Researcher: How can a nanobody cover exposed leucine and aromatic side chains while also satisfying the acidic and polar groups around them? That is the problem at this site on an HNH endonuclease signature motif containing protein from Actinomycetes.

Target sequence: MEFAPPQGHGRALVRVRRGQRQFREHLLAEQGQVCAFSGPAPERVLEAGHLYSYAQLGTHLRHGGLMLRRDIHRLFDDGMLSVSPSRLSVDVAPELARYPQYGRLHGQELHLRLRSEQVDWLAQHWQEHRATPM

Starting nanobody: QVQLVETGGGLVQAGGSLRLSCAASGNISSIRIMGWFRQAPGKQRELVAAISRGGDTNYADSVKGRFTISRDNTKGSVYLQMNSLKPEDTAVYYCAAFTPLRGGRLQAYWGRGTQVTVSS

A model of the two together, with the target as the first chain:
Amino acid sequence: MEFAPPQGHGRALVRVRRGQRQFREHLLAEQGQVCAFSGPAPERVLEAGHLYSYAQLGTHLRHGGLMLRRDIHRLFDDGMLSVSPSRLSVDVAPELARYPQYGRLHGQELHLRLRSEQVDWLAQHWQEHRATPM
Amino acid sequence: QVQLVETGGGLVQAGGSLRLSCAASGNISSIRIMGWFRQAPGKQRELVAAISRGGDTNYADSVKGRFTISRDNTKGSVYLQMNSLKPEDTAVYYCAAFTPLRGGRLQAYWGRGTQVTVSS
């Protein structure tokens, strides 16, 4: 018999915010003030982007995320930016590539050495956003 | 498609130790994250510890320094070493395994639970 996953409200929100600060601090220490896709950036525009839903798990894991510039983070979540599993390089969606500031990222190496766990999560993201339905 | 079986629960005096074990069967190669959750009577189920396939861990604040999670990916097993047990650790402990779904979501699988009772 399966039980429902844990659910949290008010108290879970407080723990999530404290855990998010620790998660951000760990990513900054390990990856630097560098967006994984676009490179060095001021800390105030960088976010800790999760590769999986931490809300369902209730915790953060060290290699479950990437440091991302805020606009890059949104574009990654929307699938406009992704990582090619065969080349481990940035893939820019065609409709985004028309904007030079994003189009120039296409094909570039990421600004960190990916761990196998991160590669696995990024391959999942690729499958979802680049396995094209026609 | 993942089944989980916990062992190792029981009654122990405060200050004592227990080691919980959980064996996964079925599609164990798909499991990305394993963990232990607990639920005391009248309380919500809470995370105790989680461990990724690569060995990353995180612990609830209440158990840091006392509990250690470990994992054997080949056997599909996860363990919880519980030291310096306190009466407030009394709960049913559940093993959990998480496999990926679309959008970064996770499919959770749960064991039946094992009772841990810590007497004062």
């Amino acid at each position: 018999m399966e039980f429902a996953p844990p659910q949290g409200h008010g108290r879970a929100l407080v723990r999530v915010r404290r855990g998010q600060r620790q998660f951000r601090e760990h990513l900054l220490a390990e990856q630097g003030q560098v967006c994984a896709f676009s490179g060095p950036a001021p800390e105030r525009v960088l976010e800790a982007g999760h590769l999986y839903s931490y809300a369902q798990l209730g915790t953060h894991l060290r290699h479950g995320g990437l440091m991302l510039r805020r606009d890059i983070h949104r574009l990654f979540d929307d699938g406009m930016l992704s990582v090619s599993p065969s080349r481990l390089s940035v893939d820019v969606a065609p409709e985004l590539a028309r904007y030079p500031q994003y189009g120039r990222l296409h094909g570039q190496e990421l600004h960190l050495r990916l761990r196998s766990e991160q590669v696995d999560w990024l391959a999942q993201h690729w499958q979802e956003h680049r396995a094209t339905p026609m | 498609q993942v089944q989980l079986v916990e062992t190792g629960g029981g009654l122990v005096q405060a200050g004592g130790s227990l080691r919980l074990s959980c064996a996964a069967s079925g599609n164990i190669s798909s499991i990305r994250i394993m963990g232990w959750f607990r639920q005391a009577p009248g309380k919500q189920r809470e995370l105790v510890a989680a461990i990724s396939r690569g060995g990353d861990t995180n612990y609830a604040d209440s158990v840091k320094g006392r509990f250690t999670i470990s994992r054997d990916n080949t056997k599909g097993s996860v363990y919880l070493q519980m030291n310096s047990l306190k009466p407030e650790d009394t709960a049913v402990y559940y093993c959990a395994a998480f496999t990926p779904l679309r959008g970064g979501r996770l499919q959770a699988y749960w064991g039946r639970g094992t009772q841990v009772t810590v007497s004062s």

Modeller: All structures and outcomes here are computed predictions, assessed where the proteins meet, rather than measurements. Numbering is sequential along each chain. The site combines the target's His50 to His63 stretch with a helix bearing Glu117, Asp120, Trp121, Gln124 and Glu128. Each candidate mutates the reference, meaning the best nanobody so far, and replaces it only by scoring above it.

Researcher: What does Arg32Gly/Leu106Ile do?

Modeller: Predicted binding is far weaker. In the reference, CDR1's Arg32 lies against the target's Asp120 and Trp121, while CDR3's Leu106 meets target Tyr52 and Trp121. The candidate cannot be placed reliably, so its contacts are unknown. Removing one side chain and reshaping the other may leave that tryptophan poorly covered.

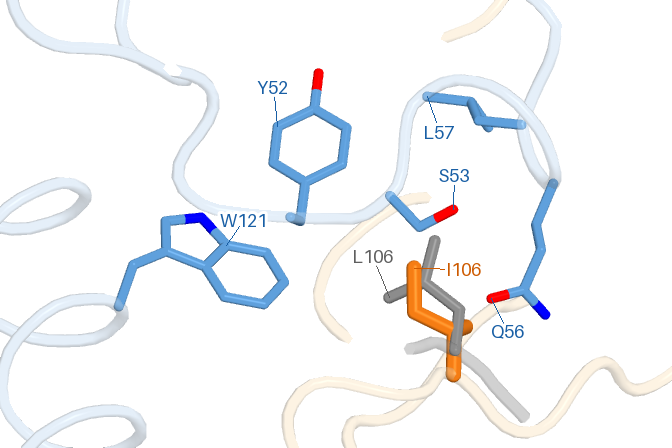
Leu106Ile is overlaid on the reference pose near target Tyr52, Gln56 and Trp121, with the old side chain gray, the new one orange and target residues blue. The close-ups each come from a single predicted structure, whose polar contacts are dashed; the description keeps to bonds found in a majority of the models.

Researcher: And Ser52Ala/Leu101Phe?

Modeller: It scores far below the reference. Alanine lacks the hydroxyl through which CDR2's Ser52 can hydrogen-bond to target Glu117, and phenylalanine enlarges a CDR3 residue that only grazes target Gln124. No dependable binding arrangement emerges to show which matters.

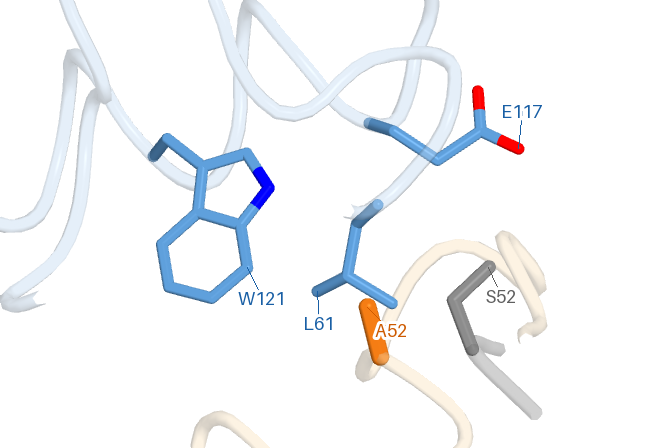
Ser52Ala is shown with target Leu61, Glu117 and Trp121.

Researcher: How does Arg32Phe/Asn58Gly fare?

Modeller: Predicted affinity increases, and this becomes the reference. Phe32 keeps the contacts with target Asp120 and Trp121 and adds Gln124; a ring plausibly suits the tryptophan's surface. Gly58 in CDR2 gives up hydrogen bonds to target Thr59 and the His60 backbone. Elsewhere, binder Ala50 gains target Leu57, while binder Ile33 loses target Tyr52. The gain belongs to the pair, since neither mutation appears alone.

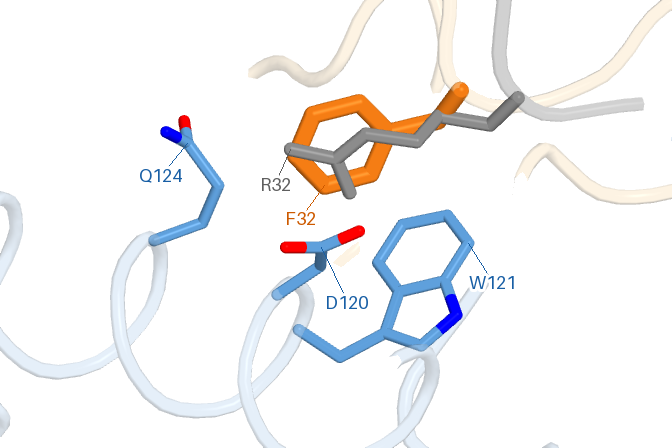
Arg32Phe appears beside target Asp120, Trp121 and Gln124.

Researcher: What about Gly58Phe/Gly103Tyr?

Modeller: The calculation strongly disfavors it. Gly58 sits lightly against target Thr59, His60 and Leu61, and the backbone of CDR3's Gly103 hydrogen-bonds to target Glu128. The mutant's placement is uncertain, but the rings may crowd these spots or prevent backbone shapes that glycine allows.

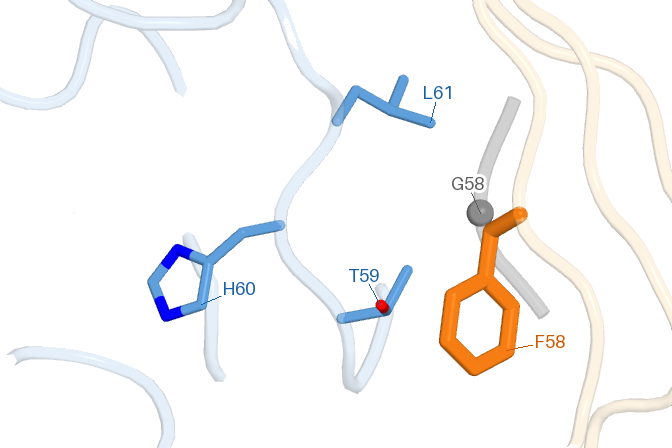
Gly58Phe is drawn with target Thr59, His60 and Leu61.

Researcher: What happens with Ala50Thr/Ser52Ile in CDR2?

Modeller: Predicted affinity decreases sharply. In this reference, Ala50 rests against target Leu57, and Ser52 only brushes target Leu61 and Glu117. Both replacements branch close to the backbone and may fit badly, though there is no trustworthy model of the complex to confirm that.

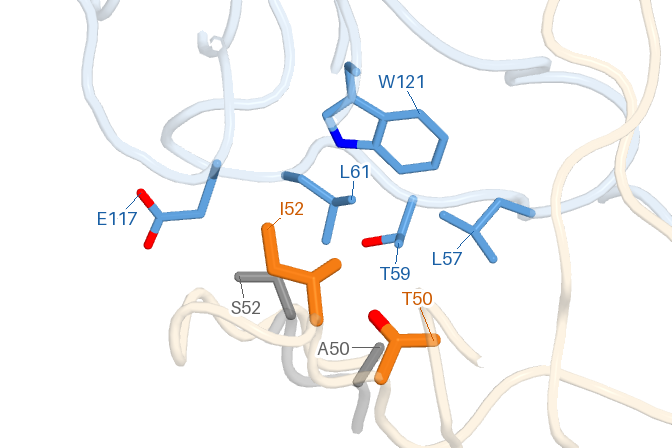
Ala50Thr/Ser52Ile is shown among target Leu57, Thr59, Leu61, Glu117 and Trp121.

Researcher: And Ile33Leu/Gly104Pro?

Modeller: That pair is predicted to be deleterious. CDR1's Ile33 touches target Leu57, Leu61 and Trp121, whereas leucine retains only Leu57. In CDR3, Pro104 preserves the backbone hydrogen bond with target Ser53 and adds packing against Tyr52 and Ser53. Binder Asp56 trades a hydrogen bond to target His63 for one to the Arg62 backbone. The lost hydrophobic contacts may outweigh what proline adds.

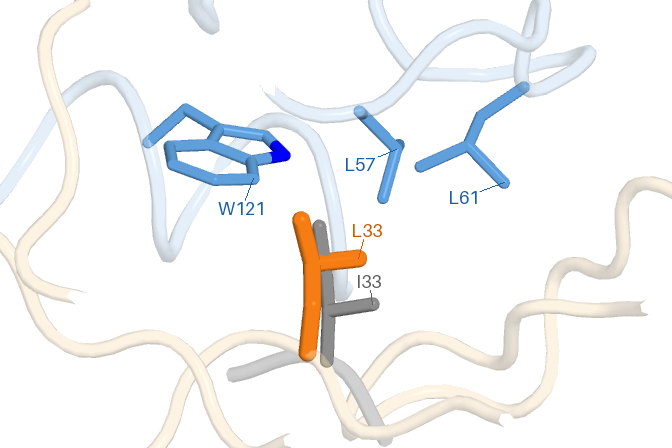
Ile33Leu appears with target Leu57, Leu61 and Trp121.

Researcher: How does Gly104Arg/Ala108Glu compare?

Modeller: Predicted binding is stronger, and both CDR3 mutations carry forward. Arg104 keeps the backbone bond to target Ser53, lies along Leu51 and Tyr52, hydrogen-bonds to the His50 backbone and forms a salt bridge with Asp77. Glu108 hydrogen-bonds to target Gln56, where alanine has no consistent partner. Arginine seems well suited to reaching across nonpolar surface to an acid, although its contribution is not isolated.

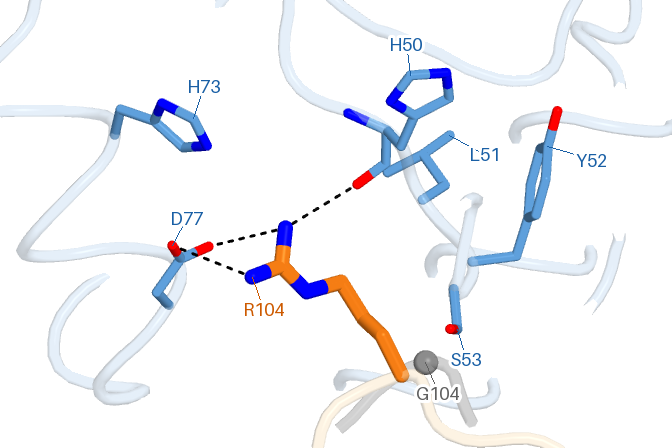
Gly104Arg is shown with target His50, Leu51, Tyr52, Ser53 and Asp77.

Researcher: What about Ile33Tyr/Ser52Arg?

Modeller: It is predicted to be highly deleterious. Much larger residues replace Ile33, beside target Leu57, Leu61 and Trp121, and binder Ser52, which again hydrogen-bonds to target Glu117. Arginine might seem a natural partner for that acid, but no credible complex emerges, possibly because the side chains fit poorly.

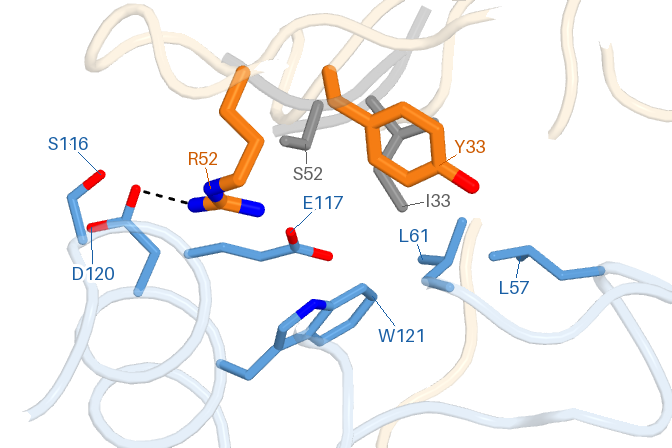
Ile33Tyr/Ser52Arg is drawn near target Leu57, Leu61, Glu117 and Trp121.

Researcher: What does Phe32Arg/Leu106Ala give?

Modeller: It scores below the reference. Arg32 hydrogen-bonds to target Gln124 and forms a salt bridge with Glu128, but loses Asp120 and Trp121. Ala106 keeps its backbone bond to target Gln56 without leucine's packing against Gln56 and Trp121. The nanobody shifts, and its Ser52 and Gly54 lose hydrogen bonds to target Glu117. The new polar contacts apparently cannot repay these losses.

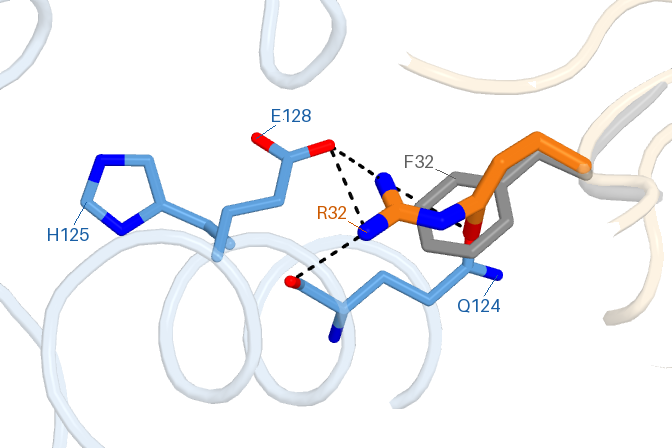
Phe32Arg appears near target Gln124, His125 and Glu128, with the reference overlaid on the new pose.

Researcher: And Leu101Gly alone?

Modeller: The calculation favors it, so it joins the reference. Both leucine and glycine merely skim target Glu128. Elsewhere, binder Leu106 regains target Tyr52, while binder Gly55 and Asp56 lose backbone bonds to target Glu117. These contacts do not clearly explain the gain; glycine may let CDR3 settle more comfortably.

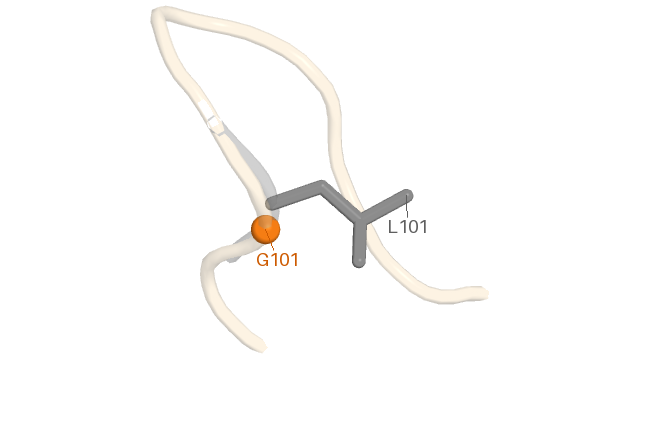
Leu101Gly is shown with no target residue close enough to draw.

Researcher: How does Ile33Val/Ser52Gly fare?

Modeller: Predicted binding is much weaker. Valine keeps target Leu57 and Trp121 but no longer reaches Leu61, and glycine loses the hydrogen bond to target Glu117. Binder Ala50 also loses target Leu57. Trimming both side chains probably leaves this region underfilled.

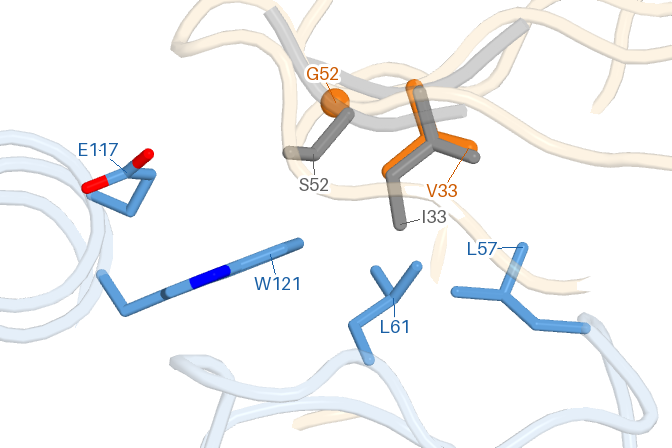
Ile33Val/Ser52Gly appears with target Leu57, Leu61, Glu117 and Trp121.

Researcher: What does Arg105Leu do?

Modeller: It is predicted to be neutral, so Arg105 stays. Either residue makes only glancing contact with target Ser53 and Gln56, suggesting that charge matters little at this CDR3 position.

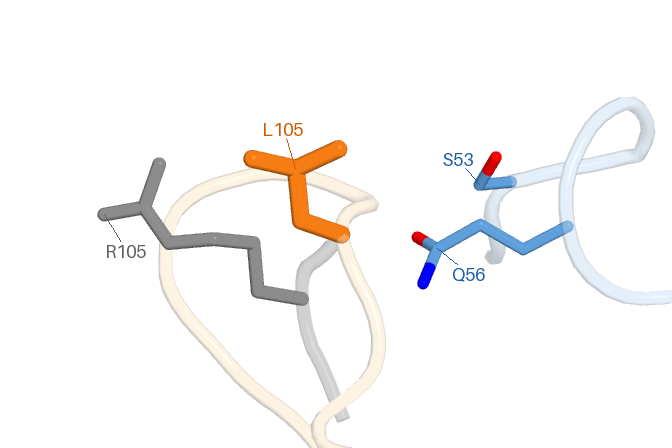
Arg105Leu is drawn beside target Ser53 and Gln56.

Researcher: And Pro100Ala/Leu106Phe?

Modeller: Predicted affinity decreases greatly. Yet Ala100 still meets target Gln124, and Phe106 retains leucine's contacts with target Tyr52, Gln56 and Trp121, so the contacts leave this unexplained. Lost CDR3 rigidity or an awkwardly fitting ring could contribute.

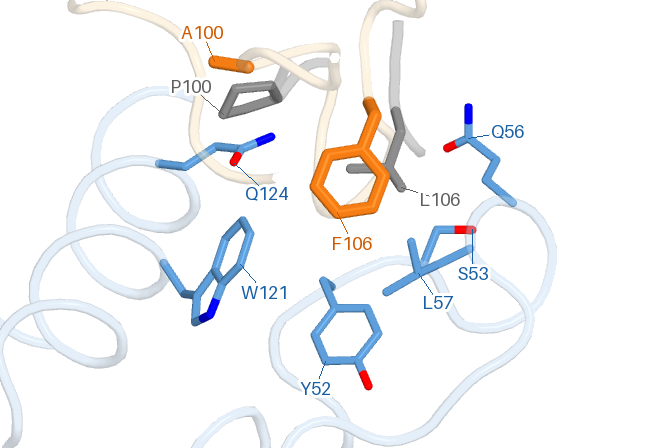
Pro100Ala/Leu106Phe is shown with target Tyr52, Gln56, Trp121 and Gln124.

Researcher: What happens with Ser52Tyr/Asp56Leu?

Modeller: It scores far below the reference. The new tyrosine exchanges serine's bond to target Glu117 for bonds to Trp121 and the Arg62 backbone. Leu56 removes a negative charge near target Glu117, but sacrifices hydrogen bonds to His63. The nanobody moves, and its Ile33 loses target Leu57 and Leu61, so the new contacts seem to come at the expense of the wider fit.

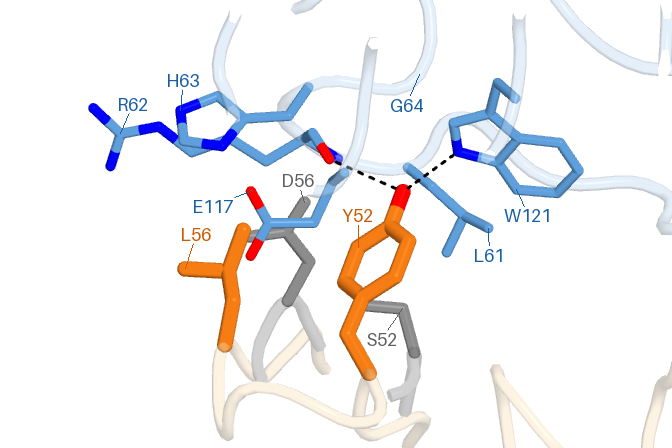
Ser52Tyr/Asp56Leu appears among target Leu61, Arg62, His63, Glu117 and Trp121.

Researcher: How about Asp56Pro/Leu106Met?

Modeller: The calculation heavily disfavors it. Pro56 touches only target Arg62, losing Leu61 and the His63 hydrogen bonds, which its ring cannot supply. Met106 keeps target Gln56 and Trp121 but loses Tyr52. Hydrogen bonds to target Glu117 and Glu128 also disappear, suggesting disruption of both CDR2 and CDR3.

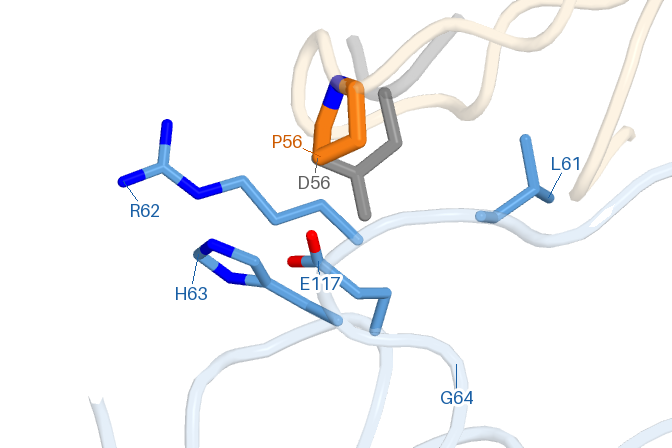
Asp56Pro is drawn with target Leu61, Arg62, His63 and Glu117.

Researcher: Which design is best overall?

Modeller: The one carrying Arg32Phe/Asn58Gly/Leu101Gly/Gly104Arg/Ala108Glu. It scores far above the start, with moderate confidence in its predicted interface.

Final nanobody: QVQLVETGGGLVQAGGSLRLSCAASGNISSIFIMGWFRQAPGKQRELVAAISRGGDTGYADSVKGRFTISRDNTKGSVYLQMNSLKPEDTAVYYCAAFTPGRGRRLQEYWGRGTQVTVSS

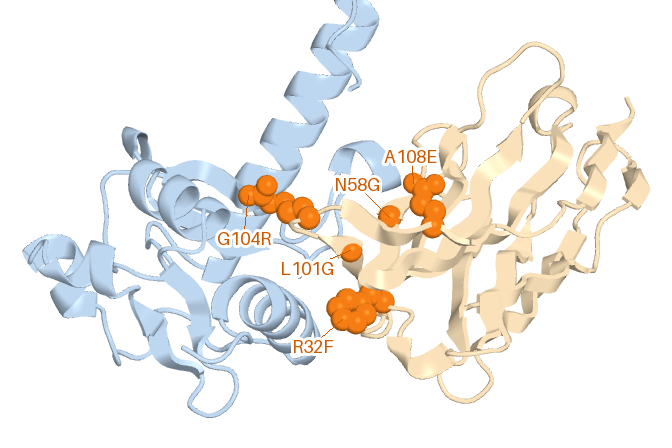
The final complex shows the target in pale blue and the nanobody in pale orange, with side chains that differ from the start as orange spheres.

Researcher: What does this target want from a binder?

Modeller: The predictions favor closely fitted hydrophobic cover for target Tyr52, Leu57, Leu61 and Trp121, supplied by binder Phe32, Ile33, Ala50, Phe98 and Leu106. Around it, they favor matched polar partners: binder Ser52, Arg53, Asp56, Arg104 and Glu108 for target Glu117, Asp120, His63, Asp77 and Gln56, respectively. Glycine appears to suit binder positions 58, 101 and 103, while 105 tolerates arginine or leucine.

They disfavor every candidate that replaces binder Ile33, Ser52, Asp56 or Leu106, although those mutations always come paired. The safest reading is to avoid reshaping these side chains or trading established packing for a new polar contact.